# Fitting a Minibinder to a Mycobacterial Polyketide Cyclase

A binder for this site on a *Mycobacterium* polyketide cyclase faces a mixed surface, with nonpolar helical side chains and proline-rich loops interspersed with charged groups. It must cover the oily parts without leaving the polar ones stripped of both water and partners.

Target sequence: MPTFTVTKRLAAPPDAVWAVLADFGNVDWIPGPSDVRVEGAGPGMRRFIAASTEKPVIETLIWIKPDERALSYEIANNPMPVSRFVAVNTVTDSADAPGESTVVWDIDYEPIGDDAAARDAMESVYGLMAGWVQDFARARSPK

Starting binder, 75 residues: MTVYEDVDFNLKGAGVSEDDRKKIVDYLKTLDIMELSADELLSKTMAHNKSMGKFTTREIEAYALNILLTVLYHR

Predicted starting complex, target first:
Amino acid sequence: MPTFTVTKRLAAPPDAVWAVLADFGNVDWIPGPSDVRVEGAGPGMRRFIAASTEKPVIETLIWIKPDERALSYEIANNPMPVSRFVAVNTVTDSADAPGESTVVWDIDYEPIGDDAAARDAMESVYGLMAGWVQDFARARSPK
Amino acid sequence: MTVYEDVDFNLKGAGVSEDDRKKIVDYLKTLDIMELSADELLSKTMAHNKSMGKFTTREIEAYALNILLTVLYHR
Repeated sequence: MPTFTVTKRLAAPPDAVWAVLADFGNVDWIPGPSDVRVEGAGPGMRRFIAASTEKPVIETLIWIKPDERALSYEIANNPMPVSRFVAVNTVTDSADAPGESTVVWDIDYEPIGDDAAARDAMESVYGLMAGWVQDFARARSPK
Repeated sequence: MTVYEDVDFNLKGAGVSEDDRKKIVDYLKTLDIMELSADELLSKTMAHNKSMGKFTTREIEAYALNILLTVLYHR
């Protein structure tokens, strides 16, 4: 089963970054108007992005381990060219940059069509997302 | 719907004005959007959105991602 890893350095403390990502039902870190519906709480909860459309993106929280700053989720109706998408998302200290975070997405996926194209799409999408998470975490951090 | 009609529809949902959507779609028609890599399409659309001088940095990125995902889904 193919895997892909996105690693990003974020200029925000690990607890602040984790607070953004762990709040699975809150996607205010995504720019623009929000059309999101949330069902459930904790593992098994789902967030429906573009909820008012006929084909919302459905993200399901599989597990969460706050002590390890780690969670896993899956995406259905994925707009990226993949038929299966399960991510493990971890947040750690950046050992060589105090006050910064290393955020990793370990992705288990199945490409639709060309694998290189699927990998390029995942890297591009997560590159923007990492920046949005960083900005939101920084805005919410104590000074 | 053509890929261009899908782009127009999705950008309308994101709140982009009719005039700005027309400019974006006209620009996309000058590109090989069904063949460009995701990285190239994103880079080019972000640059064009920035050149329009009407969007915040976050809007530039969000609209470019909207366009990318629309095109990828259409392929």

All structures here are computed, and the effect of each mutation is judged from a predicted interface rather than measured. Each mutant is made from the parent, meaning the best design so far. Target residues are identified as such; all others belong to the binder.

## Helix 4 and the nonpolar surface

The first mutant has isoleucine in place of Ala14, in helix 1, and valine in place of Ala62, in helix 4. Ala14 grazes target Pro33, and Ala62 grazes target Pro31 and Trp132. With these mutations, the binder is predicted to bind much as before. Val62 now rests against target Trp132, while Ile14 remains marginal. The added bulk apparently buys little, and the parent stays.

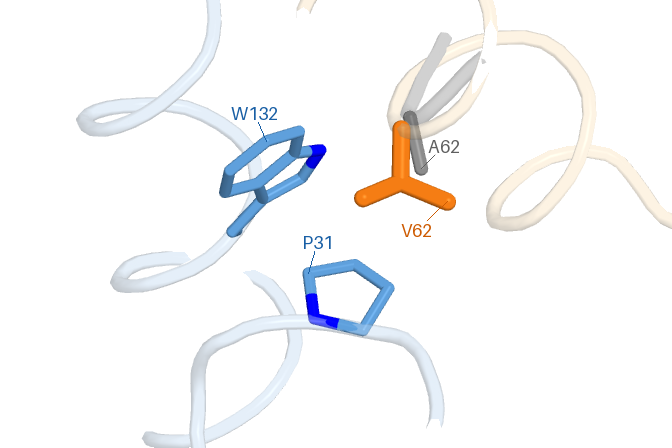
Valine in place of Ala62 near target Pro31 and Trp132, with the old side chain gray, the new one orange and target residues blue. Throughout, dashed lines are the polar contacts of just the one model drawn; only those that persist from model to model count as bonds in the text.

Next comes proline in place of Leu65, a helix 4 residue that lies against target Val125, Leu128 and Trp132. The predicted call is far worse. No reliable bound arrangement emerges, so there are no new contacts to read. Proline lacks the amide hydrogen that a helix needs, and it probably distorts helix 4 as well as removing the leucine's nonpolar surface.

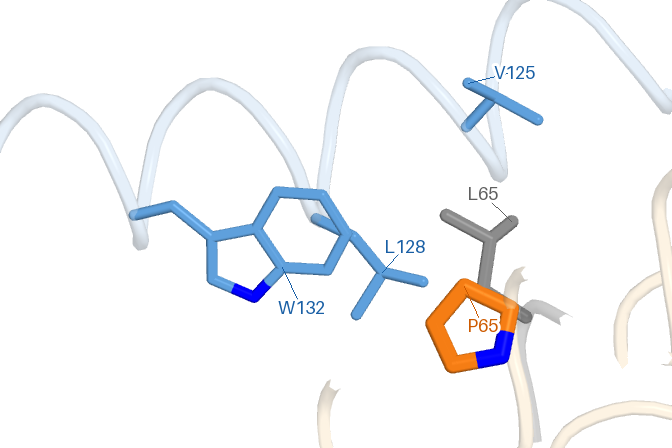
Proline in place of Leu65, with target Val125, Leu128 and Trp132.

One turn along, methionine in place of Leu69 alters the side chain that meets target Pro79. The computed annotation is affinity-neutral. Methionine reaches the same proline, although Tyr73 loses its hydrogen bond to target Lys55. One nonpolar chain seems to serve about as well as the other, and leucine is retained.

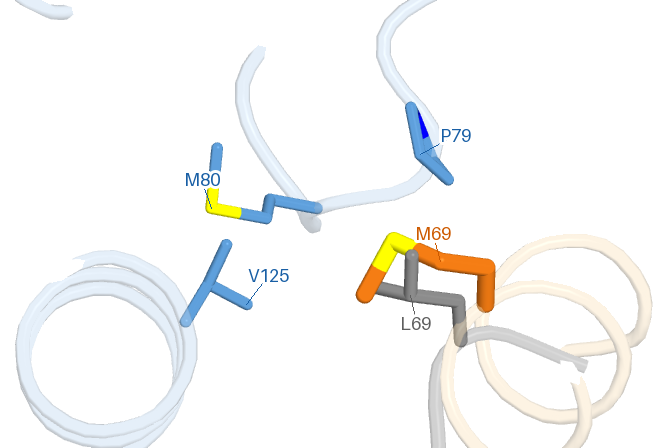
Methionine in place of Leu69, with target Pro79, Met80 and Val125.

Lysine in place of Arg58 preserves the charge of a helix 4 residue that leans on target Pro31. With lysine, the binder is expected to bind far more avidly, and this mutant becomes the parent. Lys58 still meets target Pro31, also reaches target Trp132 and Asp135, and forms a salt bridge with the aspartate. Its shorter chain and compact ammonium group probably put the charge where arginine does not. Even a conservative exchange can alter geometry decisively.

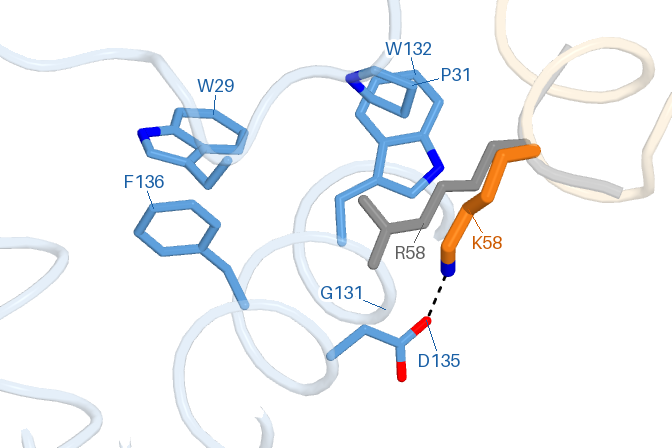
Lysine in place of Arg58, with target residues including Pro31, Trp132 and Asp135.

The Lys58 parent now receives valine in place of Leu65 and isoleucine in place of Leu69. Leu65 covers target Val125, Leu128 and Trp132, and Leu69 meets target Pro79. The predicted call is far worse. Ile69 keeps its contact, but Val65 falls short of target Val125. Elsewhere, Met46 gains target Leu128 and Tyr73 leaves target Pro79. Lost reach at position 65 is a plausible cause, though both new residues are β-branched, which helices disfavor, and their effects cannot be separated.

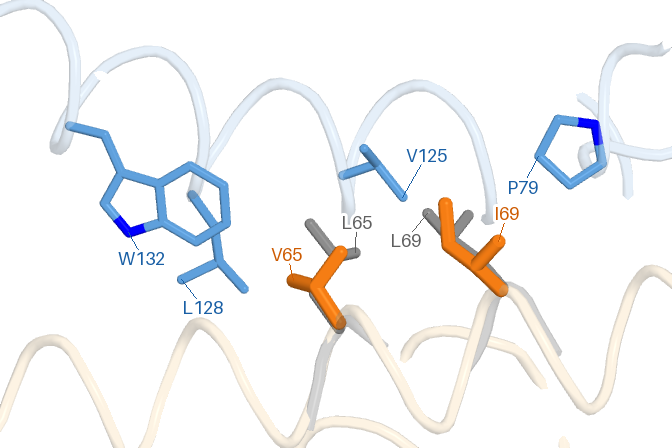
Valine in place of Leu65 and isoleucine in place of Leu69, with target Pro79, Val125, Leu128 and Trp132.

Valine in place of Leu72 shortens a helix 4 side chain that only brushes target Pro79 and Ala121. The computed annotation is strongly affinity-reducing. The binder can no longer be placed on the target with confidence. Such light contacts do not explain so large a loss; the leucine may instead support the binder's own helical packing.

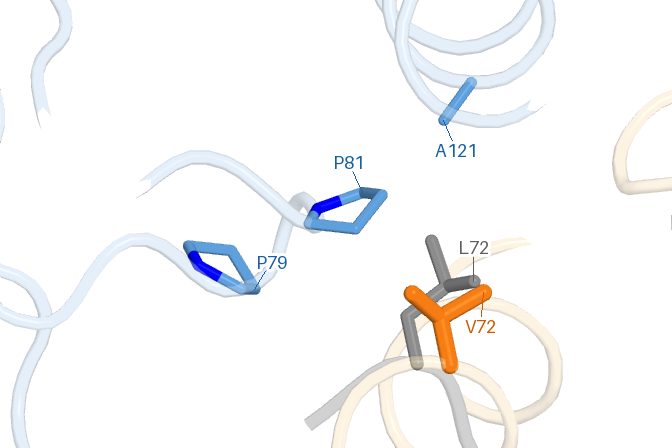
Valine in place of Leu72, with target Pro79, Pro81 and Ala121.

Another mutant combines tyrosine in place of Phe9 with alanine in place of Leu65. Phe9, in helix 1, has no persistent target contact, whereas Leu65 spans target Val125, Leu128 and Trp132. With this pair, the binder is predicted to bind far less avidly. Tyr9 stays out of the interface, Ala65 retains only target Trp132, and Ala62 settles against target Pro31. Uncovering the nonpolar patch is the likelier cause, although the new hydroxyl could also disturb the fold.

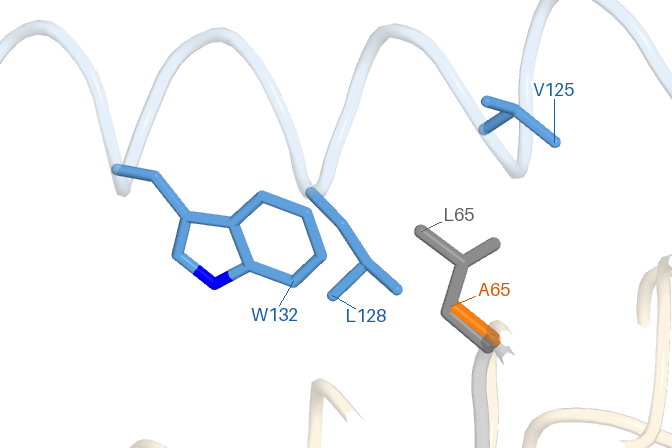
Alanine in place of Leu65, with target Val125, Leu128 and Trp132.

## Polar contacts and the flanks

In helix 3, serine in place of Asp39 changes a residue whose backbone hydrogen-bonds to target Asp120. The predicted call is better, and Ser39 joins Lys58 in the parent. The backbone bond persists, and the serine hydroxyl now bonds to the same aspartate. The gain probably comes from offering a carboxylate a hydrogen-bond donor where it previously faced another negative charge.

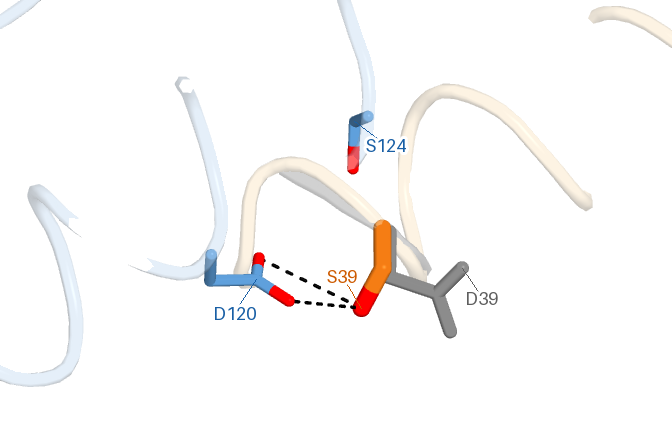
Serine in place of Asp39, with target Asp120 and Ser124.

Leucine in place of Ala14 enlarges the helix 1 residue that skims target Pro33. The computed annotation is affinity-neutral, so alanine stays. Leucine, like isoleucine earlier, makes only a glancing contact. This position seems too peripheral for extra nonpolar surface to become usefully buried.

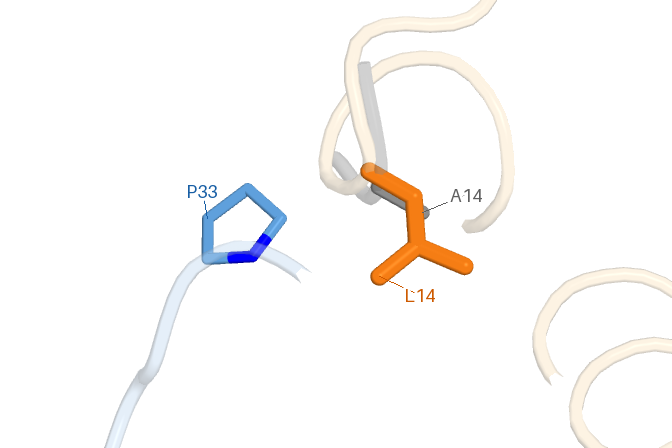
Leucine in place of Ala14, with target Pro33.

Tyrosine in place of Lys58 is paired with methionine in place of Glu61, both in helix 4. Lys58 touches target Pro31 and bridges to target Asp135; Glu61 lies against target Leu128 and Trp132 and hydrogen-bonds to the tryptophan. With both mutations, the binder is expected to bind far less avidly. It docks differently, with Tyr58 grazing target Ile49 and Ala50 and Met61 making no lasting contact. The lost polar pairings may help set the orientation, but neither mutation can be blamed alone.

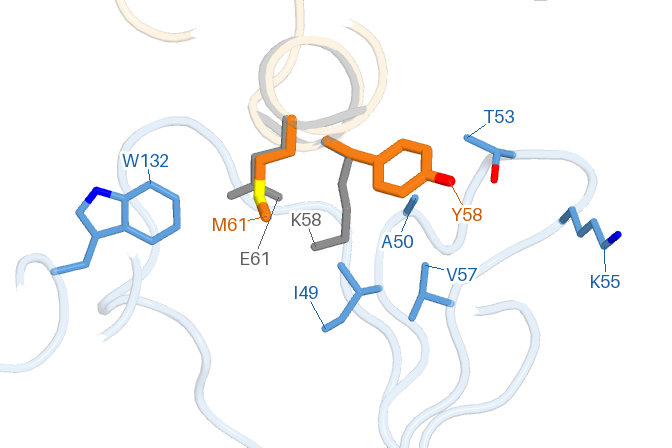
Tyrosine in place of Lys58 and methionine in place of Glu61, with the old binder overlaid on the new pose and target residues including Ile49, Ala50 and Trp132.

Tyrosine in place of Glu61 leaves Lys58 intact while replacing the residue that contacts target Leu128 and hydrogen-bonds to target Trp132. The predicted call is far worse. No dependable complex emerges. Glutamate can accept a hydrogen bond from the indole NH while laying its methylene groups against nonpolar neighbors, a combination that a bulky, rigid ring probably cannot reproduce here.

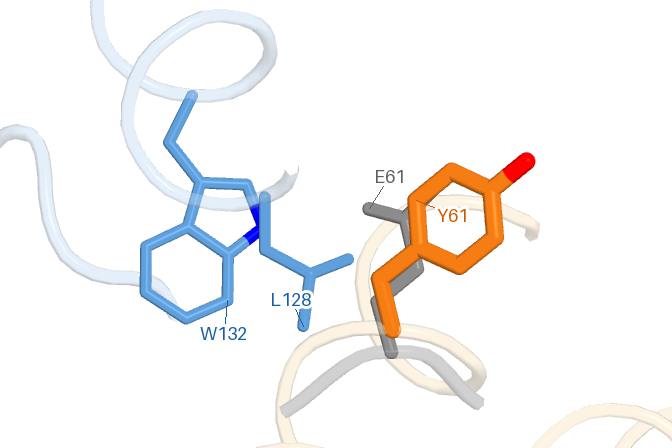
Tyrosine in place of Glu61, with target Leu128 and Trp132.

## Along helix 4 toward the target's loops

The next mutant has isoleucine in place of Leu65 and asparagine in place of Tyr73. Leu65 covers target Val125, Leu128 and Trp132, while Tyr73, near the end of helix 4, rests on target Lys55 and Pro79. The computed annotation is affinity-neutral, and the parent is unchanged. Ile65 preserves the leucine's contacts, and Asn73 keeps only target Pro79. Because isoleucine is also β-branched, this result suggests that reach matters more than branching at position 65.

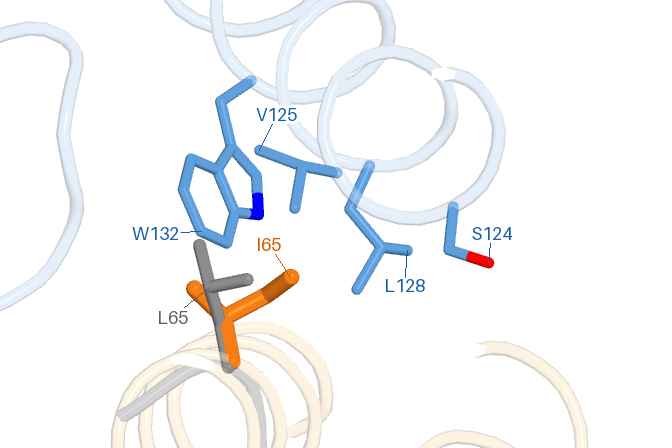
Isoleucine in place of Leu65, with target Ser124, Val125, Leu128 and Trp132.

Arginine in place of Leu72 puts a charge where leucine lightly touches target Pro79, Met80 and Ala121. With arginine, the binder is predicted to bind far less avidly. Only a faint contact with target Pro79 remains. Taken with the valine mutant, this suggests that the position needs leucine's shape and nonpolar character, though the target contacts alone do not show why.

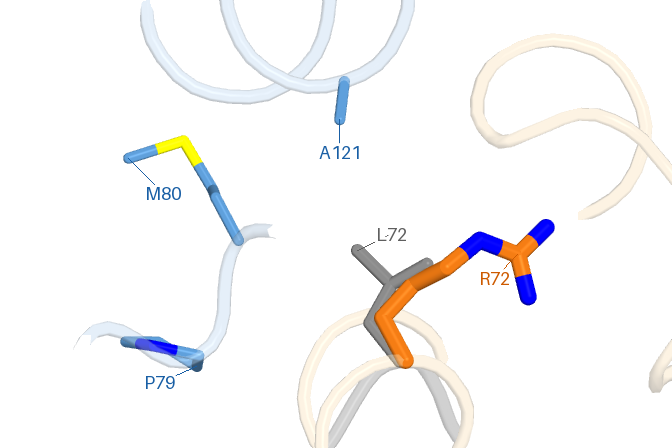
Arginine in place of Leu72, with target Pro79, Met80 and Ala121.

Lysine in place of Ser37 comes with arginine in place of Tyr73. Ser37 sits in a loop at the fringe of target Asp120, and Tyr73 lies against target Lys55 and Pro79. The predicted call is better, and both mutations enter the parent. Lys37 remains at the fringe. Arg73 keeps the tyrosine's contacts and hydrogen-bonds to the backbone of target Lys55 and Asn77, despite the nearby positive charge of that lysine. Guanidinium is a good donor to backbone carbonyls, which may explain the gain, but attraction between Lys37 and target Asp120 could also contribute.

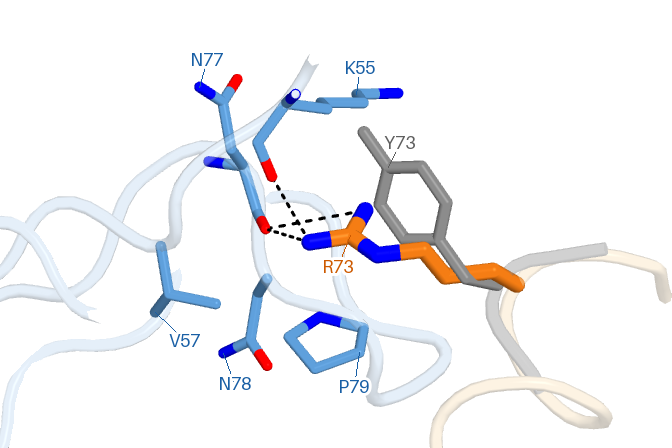
Arginine in place of Tyr73, with target residues including Lys55, Asn77 and Pro79.

Tyrosine in place of Leu69 brings a ring to the contact with target Pro79. The computed annotation is affinity-neutral, and leucine stays. Tyr69 touches both target Pro79 and Val125, while Ala38 ceases to pack against target Asp120. As with methionine, the position appears to accept another sizable side chain that covers the proline.

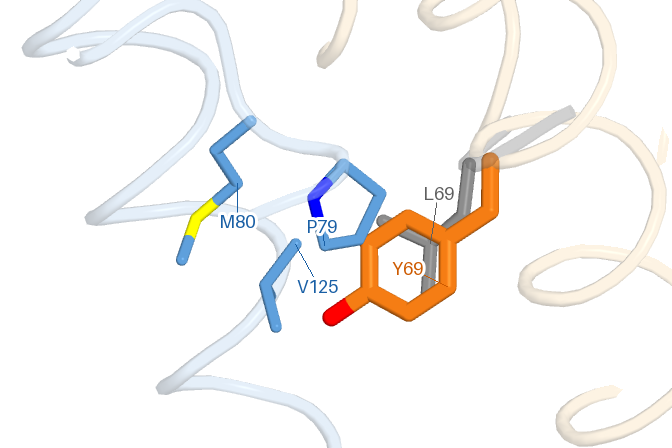
Tyrosine in place of Leu69, with target Pro79, Met80 and Val125.

## Helices 3 and 4 along the target helix

Leucine in place of Ala38 is combined with isoleucine in place of Leu72. Ala38, in helix 3, nestles against target Asp120 and Ala121 and bonds to the aspartate through its backbone; Leu72 skims target Pro79, Met80, Pro81 and Ala121. With this pair, the binder is expected to bind less avidly. Leu38 keeps the backbone bond but now packs against target Ala117 and Ala121. Ile72 engages target Pro81, Lys37 meets target Asp120, and Arg73 loses its hold on target Lys55. Either mutation might shift the binder enough to loosen that loop contact.

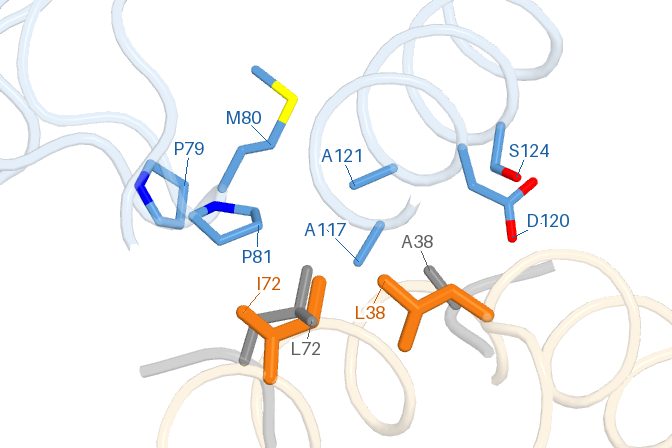
Leucine in place of Ala38 and isoleucine in place of Leu72, with target residues including Pro81, Ala117, Asp120 and Ala121.

Lysine in place of Leu42 alters the helix 3 residue that lies on target Ser124 and Leu128. The predicted call is no real difference, so the parent stands. Lys42 keeps these contacts and hydrogen-bonds to the backbone of target Ser124, while Arg73 loses its bond to the backbone of target Lys55. Lysine's methylene chain probably stands in for leucine, and the polar changes may offset each other.

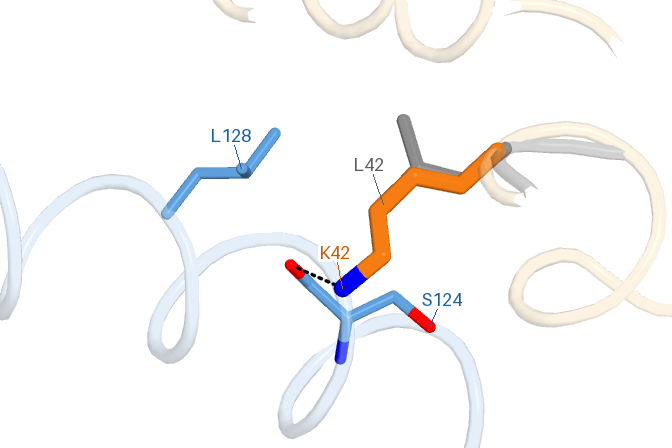
Lysine in place of Leu42, with target Ser124 and Leu128.

Histidine in place of Leu68 changes a helix 4 residue that just reaches target Ser124. The computed annotation is strongly affinity-reducing. His68 only grazes target Ser124 and Val125, and Arg73 loses both its packing and its hydrogen bond with target Lys55. The local contacts explain little; a polar ring may disrupt the packing that positions the end of helix 4.

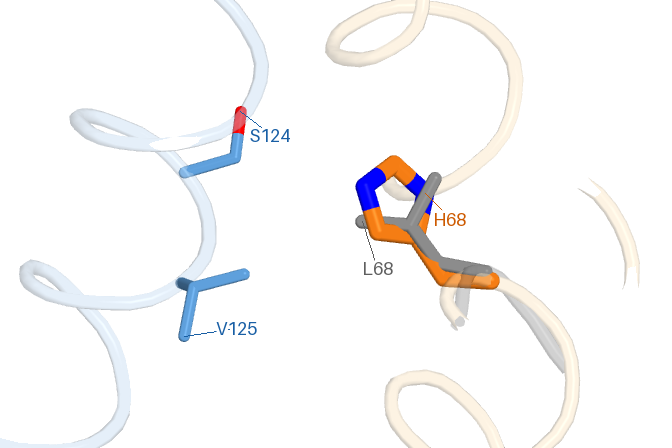
Histidine in place of Leu68, with target Ser124 and Val125.

## The whole interface

The best design has lysine in place of Ser37, serine in place of Asp39, lysine in place of Arg58 and arginine in place of Tyr73. It ranks far above the starting binder, and its interface is predicted with confidence.

Its sequence: MTVYEDVDFNLKGAGVSEDDRKKIVDYLKTLDIMELKASELLSKTMAHNKSMGKFTTKEIEAYALNILLTVLRHR

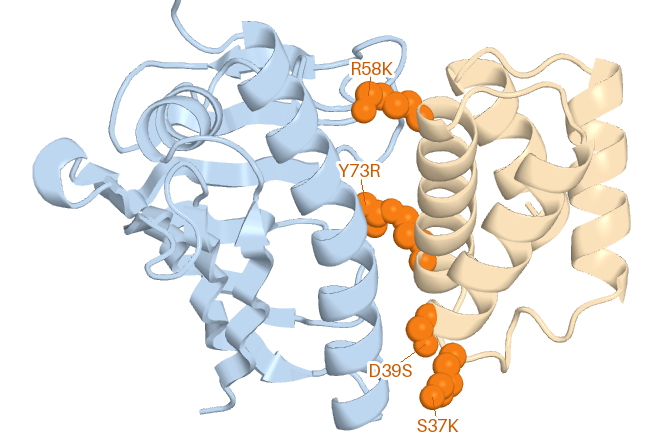
The final complex, with the target pale blue, the binder pale orange and side chains that differ from the start shown as orange spheres.

The predictions favor a nonpolar center flanked by well-placed polar groups. At the center, position 65 needs a large aliphatic side chain, leucine or apparently isoleucine, to span target Val125, Leu128 and Trp132. Beside it, Glu61 accepts a hydrogen bond from target Trp132, and Lys58 pairs with target Asp135. Target Asp120 is served by the backbone at positions 38 and 39 and by a serine hydroxyl at 39. Arg73, favored in company with Lys37, donates hydrogen bonds to the target's loop backbone.

Positions 42 and 69 tolerate the other sizable side chains tried, which preserve their packing, and extra bulk at 14 or 62 brings no evident benefit. Leu68 and Leu72 are best kept despite their slight contact with the target. The predictions argue against proline or short side chains at 65, tyrosine at 61, a negative charge at 39, and the joint removal of the polar groups at 58 and 61.